The surface that the binder covered on its target, a Bacteroidota sensor of an ECF-type sigma factor, was largely helical, with tyrosine and aliphatic side chains lying among many arginines and lysines. The binder was a 77-residue miniprotein of two helices joined by a loop.

Target sequence: MKKLVFTLLIVLTCLSGFSQRKEYHEKIMALKTAFFTQELSLTPEEAEKFWPIYNAFENDFLREKRHQLRAIRIKLKNNFASISDAEAIKYLDDIYQIEESILTERKKMLTDLSKVISPKKVLLLSKLEEDFNRKLLDDYRKQKSHD

Starting binder sequence: SNDEELFKLLFILVFLIKIIQYLKNKRDNAKEVIDFTPDLDTDDLEEEVEELEKIIKKLYEILFKVIKKIFEKLEDD

A model of the two together, with the target as the first chain:
């Protein structure tokens, strides 16, 4: 009894150290926050209005939709030869529905942002997202993933 | 002795858990970068995720065997 409880407590303690999968996502978002605030020259007032709107789209909506798209891509990679035409049509419909929802919600986010910061700053957002994402990927590759 | 063998198994258990934790973190970090860069070529990161998933699966199989041995020792004791 005591040895079993002791063993389970050790295992549970070690497993509780696993809790921070979201920590890396939040680290990336902190870097993006610093980059966008600087490159858009956001005032403190603008930043207070900008970030809740952008983060609701990025963290609460887009992240989930991109997980769904990636899951479909993996299923197709593993099972493409065995799927029927009917299954392929369903995959196409699922992909289009997800992409349409992303476009709709992105348009809403950009419209809402244009109400709280200059539309010229909102226009730059697409370029800054591309710049950040490319640097993120380059930095990940440089951290010597093979070493 | 039986207590020595149990401590060796517990050490191996903790070591396996720590390795699995480390590899899952590396896999999950790669997945996050992929998710942030859907329009960029991330085939190398996808390969990294696939290889890590294979290794993690094998380590869980070993972990299960170690857990079974620990319970067998606890029953004997």
């Amino acid at each position: 009894m005591k040895k079993l409880v002791f063993t389970l407590l050790i295992v549970l303690t070690c497993l509780s150290g696993f809790s921070q999968r979201k920590e890396y996502h939040e680290k990336i978002m902190a870097l993006k926050t610093a980059f966008f605030t600087q490159e858009l020259s956001l005032t403190p007032e603008e930043a207070e209005k900008f970030w809740p709107i952008y983060n609701a789209f990025e963290n609460d909506f887009l992240r989930e939709k991109r997980h769904q798209l990636r899951a479909i891509r993996i299923k197709l990679k593993n099972n493409f030869a065995s799927i029927s035409d009917a299954e392929a049509i369903k995959y196409l419909d699922d992909i289009y529905q997800i992409e349409e929802s992303i476009l709709t919600e992105r348009k809403k986010m950009l419209t809402d942002l244009s109400k709280v910061i200059s539309p010229k700053k909102v226009l730059l957002l697409s370029k800054l997202e591309e710049d950040f994402n490319r640097k993120l990927l380059d930095d990940y590759r440089k951290q010597k993933s093979h070493d | 002795s039986n207590d020595e063998e149990l401590f060796k198994l517990l050490f191996i258990l903790v070591f396996l858990i720590k390795i699995i934790q480390y590899l899952k973190n590396k896999r999950d970090n790669a997945k996050e970068v992929i998710d942030f860069t859907p329009d960029l070529d991330t085939d190398d990161l996808e390969e990294e995720v696939e290889e890590l998933e294979k290794i993690i699966k094998k380590l869980y199989e070993i972990l299960f065997k170690v857990i079974k041995k620990i319970f067998e020792k606890l029953e004997d004791d």

All structures were computed, and every verdict on binding was a prediction drawn from a modelled interface rather than a measurement. Each step applied one or more swaps to the working design, the best binder up to that point.

The first step, p.Gln21Trp/p.Phe71Leu, had no expected effect on affinity. In the binder's first helix, Gln21 had hydrogen-bonded to the backbone of target Cys14, whereas tryptophan only grazed target Gly17 and Gln20, making little use of its large ring. Position 71, in the second helix, had no lasting contact as either phenylalanine or leucine. The starting design was retained.

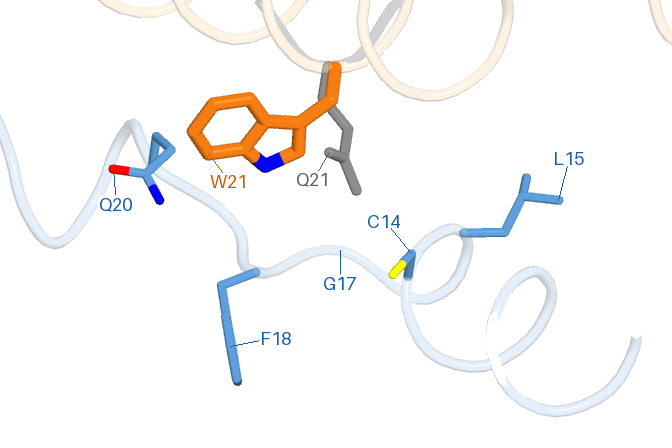
The p.Gln21Trp swap near target Cys14, Gly17 and Gln20, with the old side chain in gray, the new one in orange and target residues in blue. Each close-up shows one of several predicted models, with close polar atoms joined by dashes; the text follows the consensus of the predictions, so the two can differ.

Against the working design, p.Pro38Gly/p.Asp41Gly was predicted to leave a poorer binder. Loop residue Pro38 had rested against target Arg66, which glycine scarcely reached, although the backbone hydrogen bond from position 41 to target Arg141 survived. Binder Leu40 also lost its packing against target Arg134 and Leu137. Two glycines may have made the loop too flexible, at a cost that new contacts with target Arg21 and Arg66 did not repay.

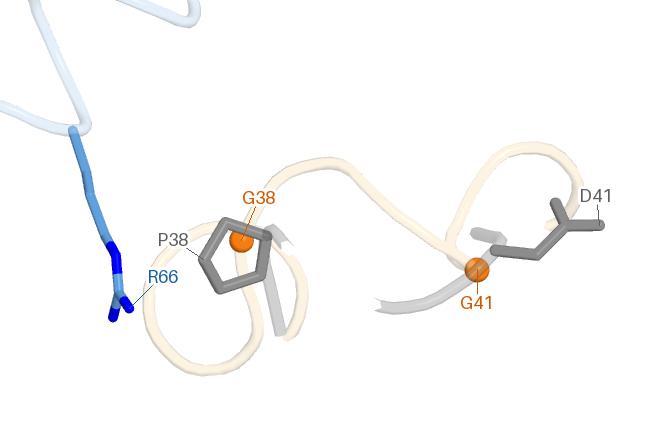
The p.Pro38Gly/p.Asp41Gly swaps with target Arg66.

When p.Glu50Gln/p.Leu74Asn was made in the second helix, predicted binding stayed put. Neutral glutamine gave up the salt bridge from Glu50 to target Lys77, and asparagine traded the packing of Leu74 against target Lys3 for glancing contact with the target's N-terminus. Neither original interaction appeared essential, and the swaps were not carried forward.

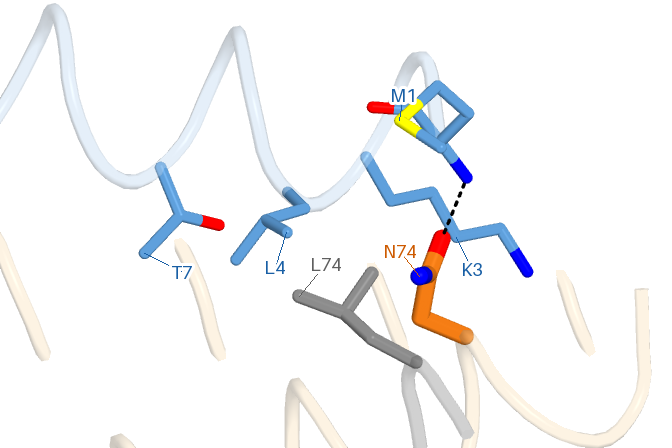
The p.Leu74Asn swap with target Met1, Lys3, Leu4 and Thr7.

In silico, the affinity of the p.Asp28Ala variant was on par with the working design. Asp28, in the first helix, had lain against target Arg21, while alanine found no stable partner. The bond from binder Gln21 to target Cys14 also disappeared, suggesting that both contacts contributed little in this pose.

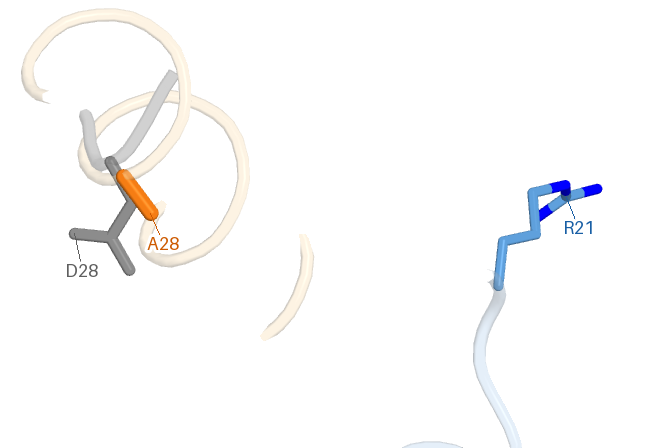
The p.Asp28Ala swap with target Arg21.

Judged against the working design, the modelled hold of p.Asp28Glu was neither firmer nor looser. Glutamate preserved the negative charge on a longer side chain, yet the same contacts with target Arg21 and Cys14 were lost as with alanine. Aspartate stayed in place.

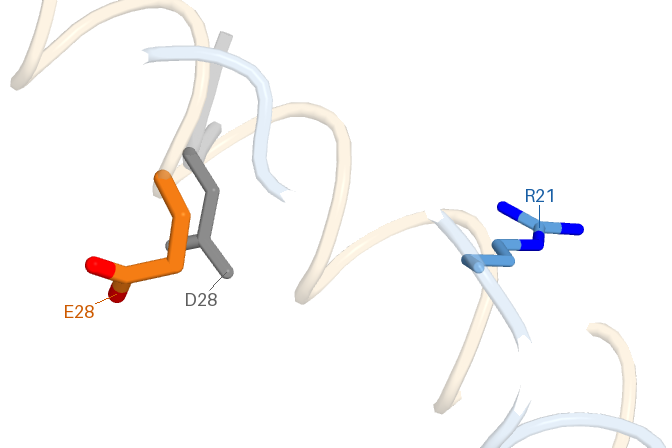
The p.Asp28Glu swap with target Arg21.

The predicted affinity conferred by p.Asn25Gly/p.Asn29Leu exceeded that of the working design. In the first helix, Asn29 had leaned on target Tyr24 alone, whereas leucine reached both Tyr24 and Tyr140, a sensible match of a nonpolar side chain to aromatic rings. Binder Asn25 had lacked a regular partner, and glycine only brushed target Gln20 and Tyr24.

The pose also shifted. Binder Asp28 now hydrogen-bonded to target Ser19 and the Gln20 backbone, and binder Lys24 to the backbone of target Ser16, while some earlier contacts lapsed, including that of binder Val33 with target Tyr24. Leucine may have supplied the packing and glycine the room to settle, but their effects were not separated. Both swaps entered the working design.

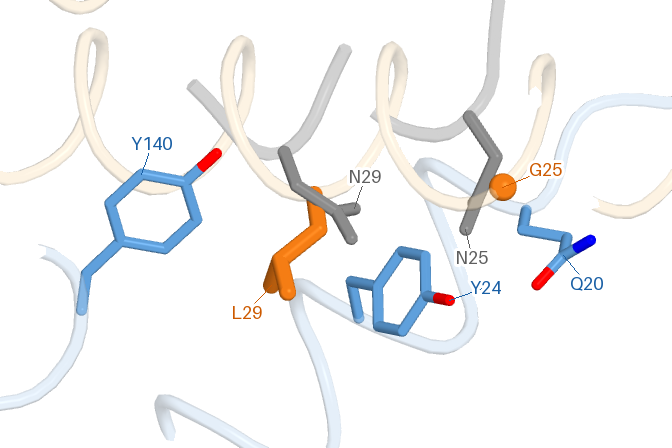
The p.Asn25Gly/p.Asn29Leu swaps with target Gln20, Tyr24 and Tyr140.

The expected effect of p.Leu29Ile/p.Val33Gly on affinity was severely detrimental. Leu29 had spanned target Tyr24 and Tyr140, with Val33, one helical turn along, covering target Leu137 and Tyr140. The variant could not be placed reliably on the target, so its contacts were unknown. Isoleucine branches closer to the backbone, while glycine removes the side chain and destabilizes helices, so either could have spoiled this hydrophobic patch.

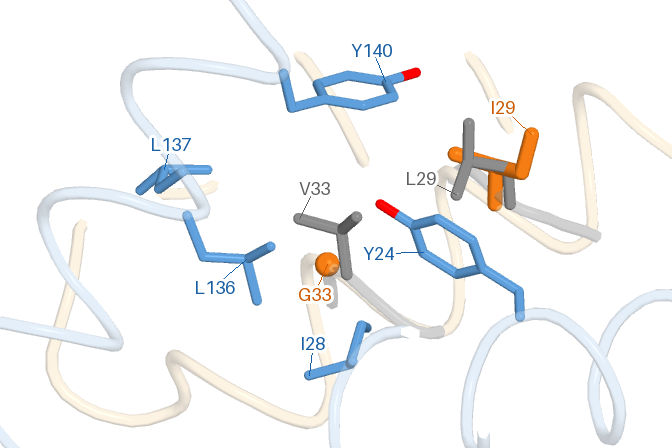
The p.Leu29Ile/p.Val33Gly swaps with target Tyr24, Leu137 and Tyr140.

Relative to the working design, p.Asp28Gly/p.Lys31Glu was predicted to leave binding unchanged. Glycine forfeited the hydrogen bonds of Asp28, and binder Lys24 released target Ser16. At position 31, however, a lysine held close to the like charge of target Arg21 became a glutamate that formed salt bridges with Arg21 and Arg70. Gains and losses may have cancelled, and neither swap was kept.

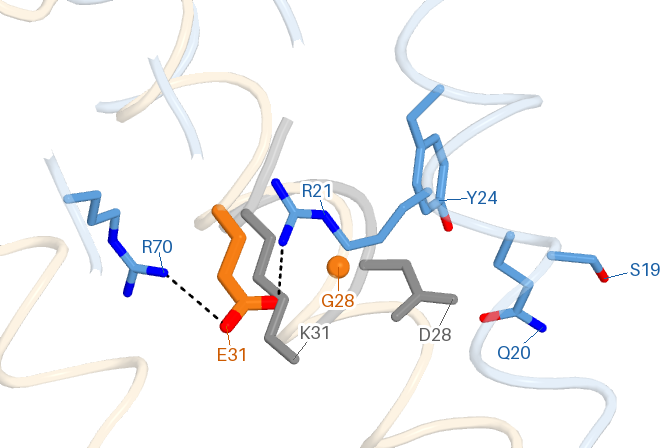
The p.Asp28Gly/p.Lys31Glu swaps with target Ser19, Gln20, Arg21, Tyr24 and Arg70.

When p.Glu32Arg/p.Leu45Phe was introduced, predicted binding fell sharply. Glu32, in the first helix, had paired with target Arg21 and Arg63 and hydrogen-bonded to His25. Leu45, in the second, had sat against target Leu137 and Tyr140. No trustworthy pose emerged for the variant. An arginine among arginines would invite repulsion, and phenylalanine might have crowded the leucine's site, but the loss could not be assigned to either alone.

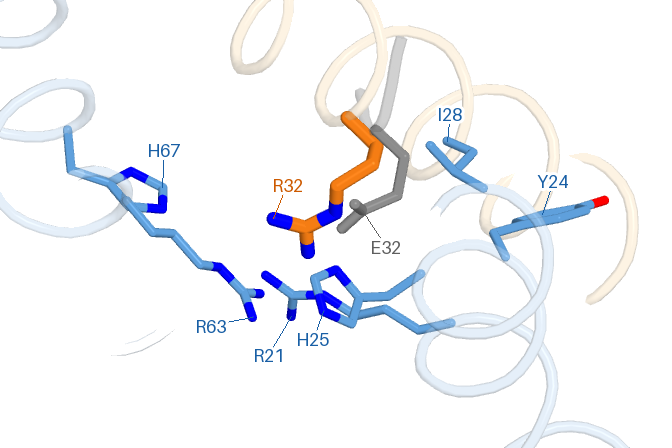
The p.Glu32Arg swap with target Arg21, His25 and Arg63.

The computed affinity of the p.Ile17Met/p.Glu48Asp variant was level with the working design. Methionine reached target Thr13, where Ile17 had made no persistent contact. In the second helix, the shorter aspartate kept the salt bridge of Glu48 to target Lys144 but lost its hydrogen bond and packing with target Tyr140, which binder Ala30 now touched. These exchanges apparently balanced, and the working design stood.

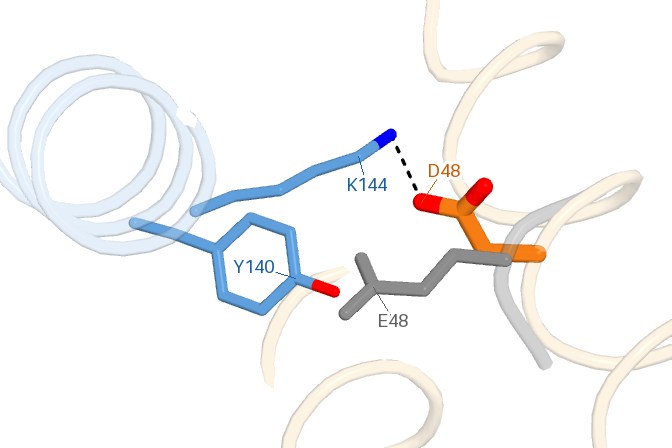
The p.Glu48Asp swap with target Tyr140 and Lys144.

Compared with the working design, the predicted hold of p.Glu32Tyr/p.Leu74Asp was far looser. Tyrosine retained the hydrogen bond to target His25 and lay against His25 and Ile28, but could not replace the salt bridges to target Arg21 and Arg63. Position 74 lost its contact with target Lys2, and the hydrogen bonds of binder Lys24 and Asp28 vanished. Since an earlier polar swap at 74 had been tolerated, the missing charge at 32 was the likelier cause, though this was not isolated.

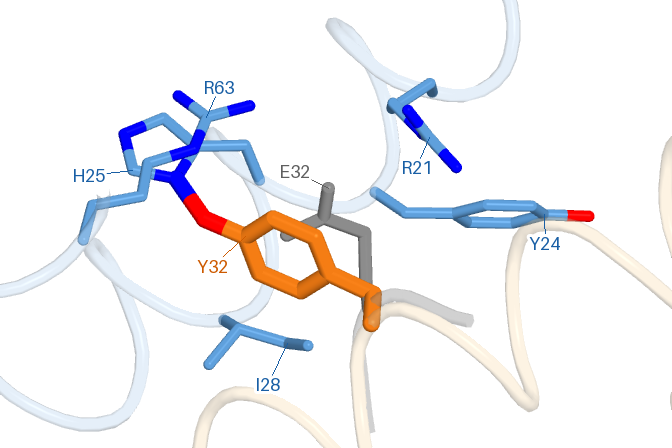
The p.Glu32Tyr swap with target Arg21, His25, Ile28 and Arg63.

The modelled affinity conferred by p.Asp28Glu/p.Leu40Val trailed far behind that of the working design. Glutamate lay against target Gly17 and Arg21 without the aspartate's hydrogen bonds to Ser19 and Gln20. In the binder's loop, the shorter valine kept hold of target Leu137 but lost Arg134. Glutamate at 28 had been harmless before the pose shifted, but those hydrogen bonds had not yet formed, so the blame could not simply pass to valine.

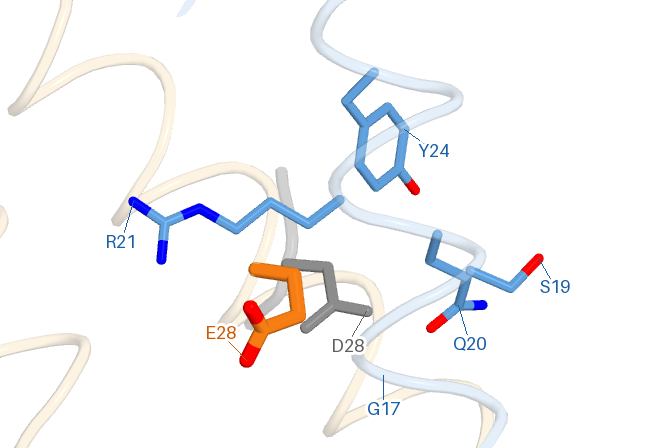
The p.Asp28Glu swap with target Gly17, Ser19, Gln20 and Arg21.

For p.Asp35Tyr, no effect on affinity was expected. At the end of the first helix, Asp35 had made a salt bridge to target Arg21 and a hydrogen bond to His67. Tyrosine instead settled against target His25, Arg63 and Arg66 and bonded to the Arg63 backbone. Broader packing seemed to compensate for the lost charge, but the swap was not adopted.

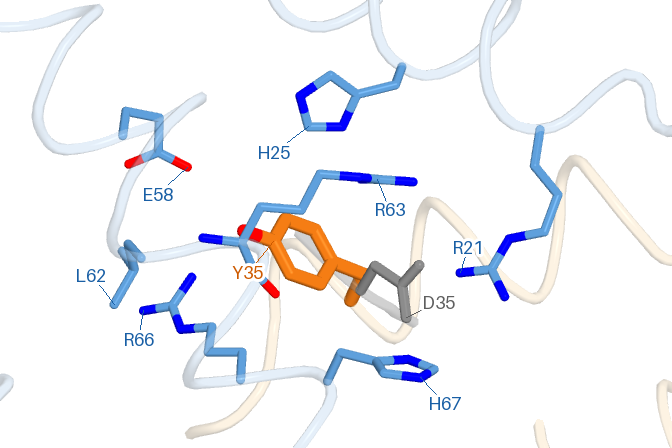
The p.Asp35Tyr swap with target Arg21, His25, Arg63, Arg66 and His67.

Against the working design, p.Asp28Pro/p.Leu45Pro was predicted to leave a much poorer binder. Pro28 still touched target Gln20, Arg21 and Tyr24 but made none of the aspartate's hydrogen bonds, and Pro45 retained target Tyr140 while losing Leu137. Proline lacks the amide hydrogen that a helix relies on, so placing one in each helix probably added structural strain to these losses.

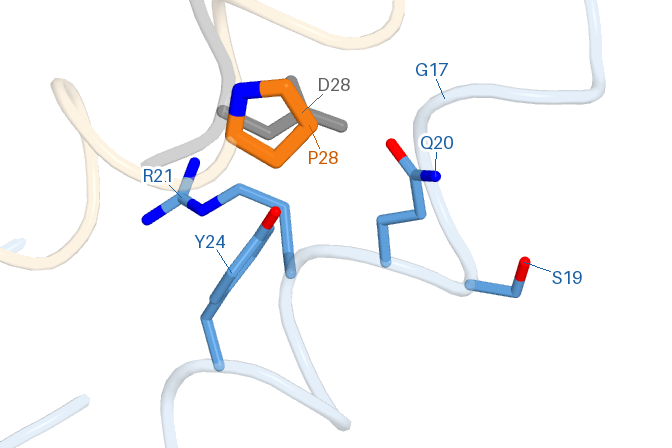
The p.Asp28Pro swap with target Ser19, Gln20, Arg21 and Tyr24.

With p.Asp28Tyr/p.Ala30Glu in the first helix, computed binding went down. Tyrosine preserved the packing at position 28 but not its hydrogen bonds. Ala30 had hardly met target Tyr140, whereas glutamate hydrogen-bonded to it and paired with target Lys144. Meanwhile binder Glu48 lost its own bond to that tyrosine, and binder Leu45 parted from target Leu137. The new glutamate may thus have competed for partners that were already engaged.

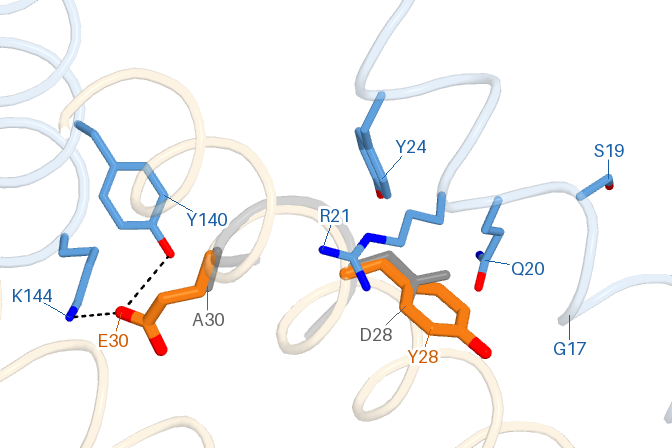
The p.Asp28Tyr/p.Ala30Glu swaps with target Ser19, Gln20, Arg21, Tyr24, Tyr140 and Lys144.

In silico, the p.Tyr60Arg variant matched the affinity of the working design. Tyr60, in the second helix, had only skimmed target Ser16, and arginine made no sustained contact. There was apparently little to lose here in this pose, and tyrosine was retained.

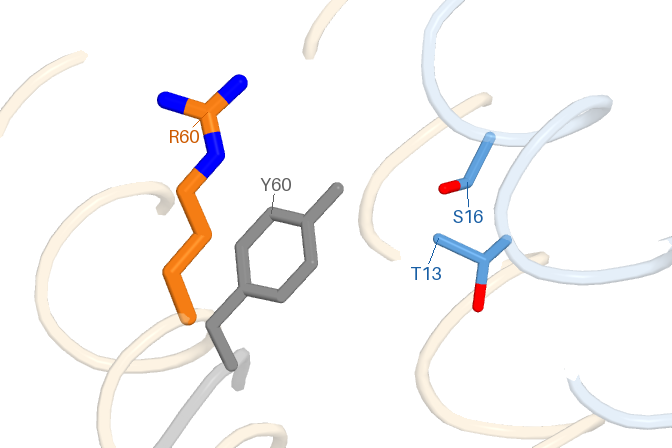
The p.Tyr60Arg swap with target Thr13 and Ser16.

Judged against the working design, the predicted hold of p.Gln21Ile was firmer. Gln21 had been left with only a faint contact to target Gln20, whereas isoleucine nestled against target Leu15 and Phe18. This lone swap accounted for the gain, most plausibly by burying nonpolar surface, and it was kept. Tryptophan had brought no such benefit, which hinted that shape mattered as well as hydrophobicity, although it had been tried in the earlier pose and alongside another swap.

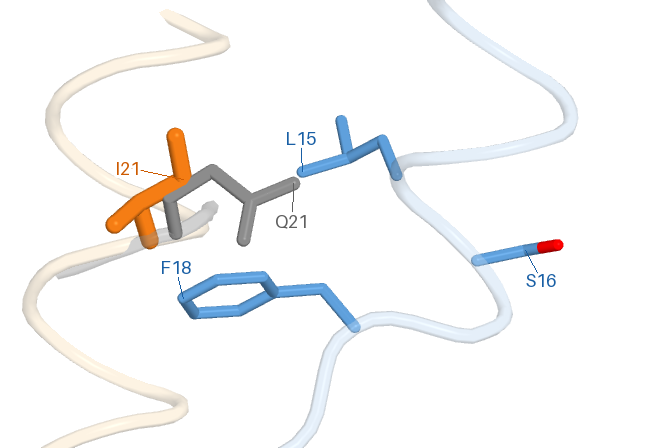
The p.Gln21Ile swap with target Leu15, Ser16 and Phe18.

The best design overall carried p.Gln21Ile/p.Asn25Gly/p.Asn29Leu. It was predicted to bind better than the starting design, through a confidently modelled interface.

Final binder sequence: SNDEELFKLLFILVFLIKIIIYLKGKRDLAKEVIDFTPDLDTDDLEEEVEELEKIIKKLYEILFKVIKKIFEKLEDD

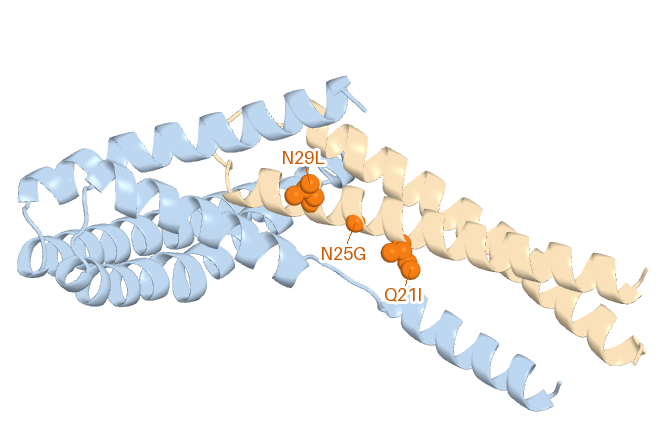
The whole final complex, with the target in pale blue, the binder in pale orange and the side chains that differ from the start as orange spheres.

Taken together, the predictions favored aliphatic side chains on two target patches: binder Ile21 against Leu15 and Phe18, and binder Leu29, Val33 and Leu45 against the surface formed by Tyr24, Leu137 and Tyr140, with Gly25 accompanying Leu29. Among polar residues, they favored glutamate at 32 facing target Arg21, His25 and Arg63, and a short aspartate at 28 to bond with target Ser19 and Gln20. The binder's loop fared best with Pro38, Leu40 and Asp41 intact, while positions 35, 50 and 60 accepted the replacements tried. The changes to avoid, all inferred from paired swaps, were removing the acid at 32, losing the hydrogen bonds at 28 without compensation, trimming or reshaping the central hydrophobic side chains, loosening the loop with glycines, and placing proline in the helices.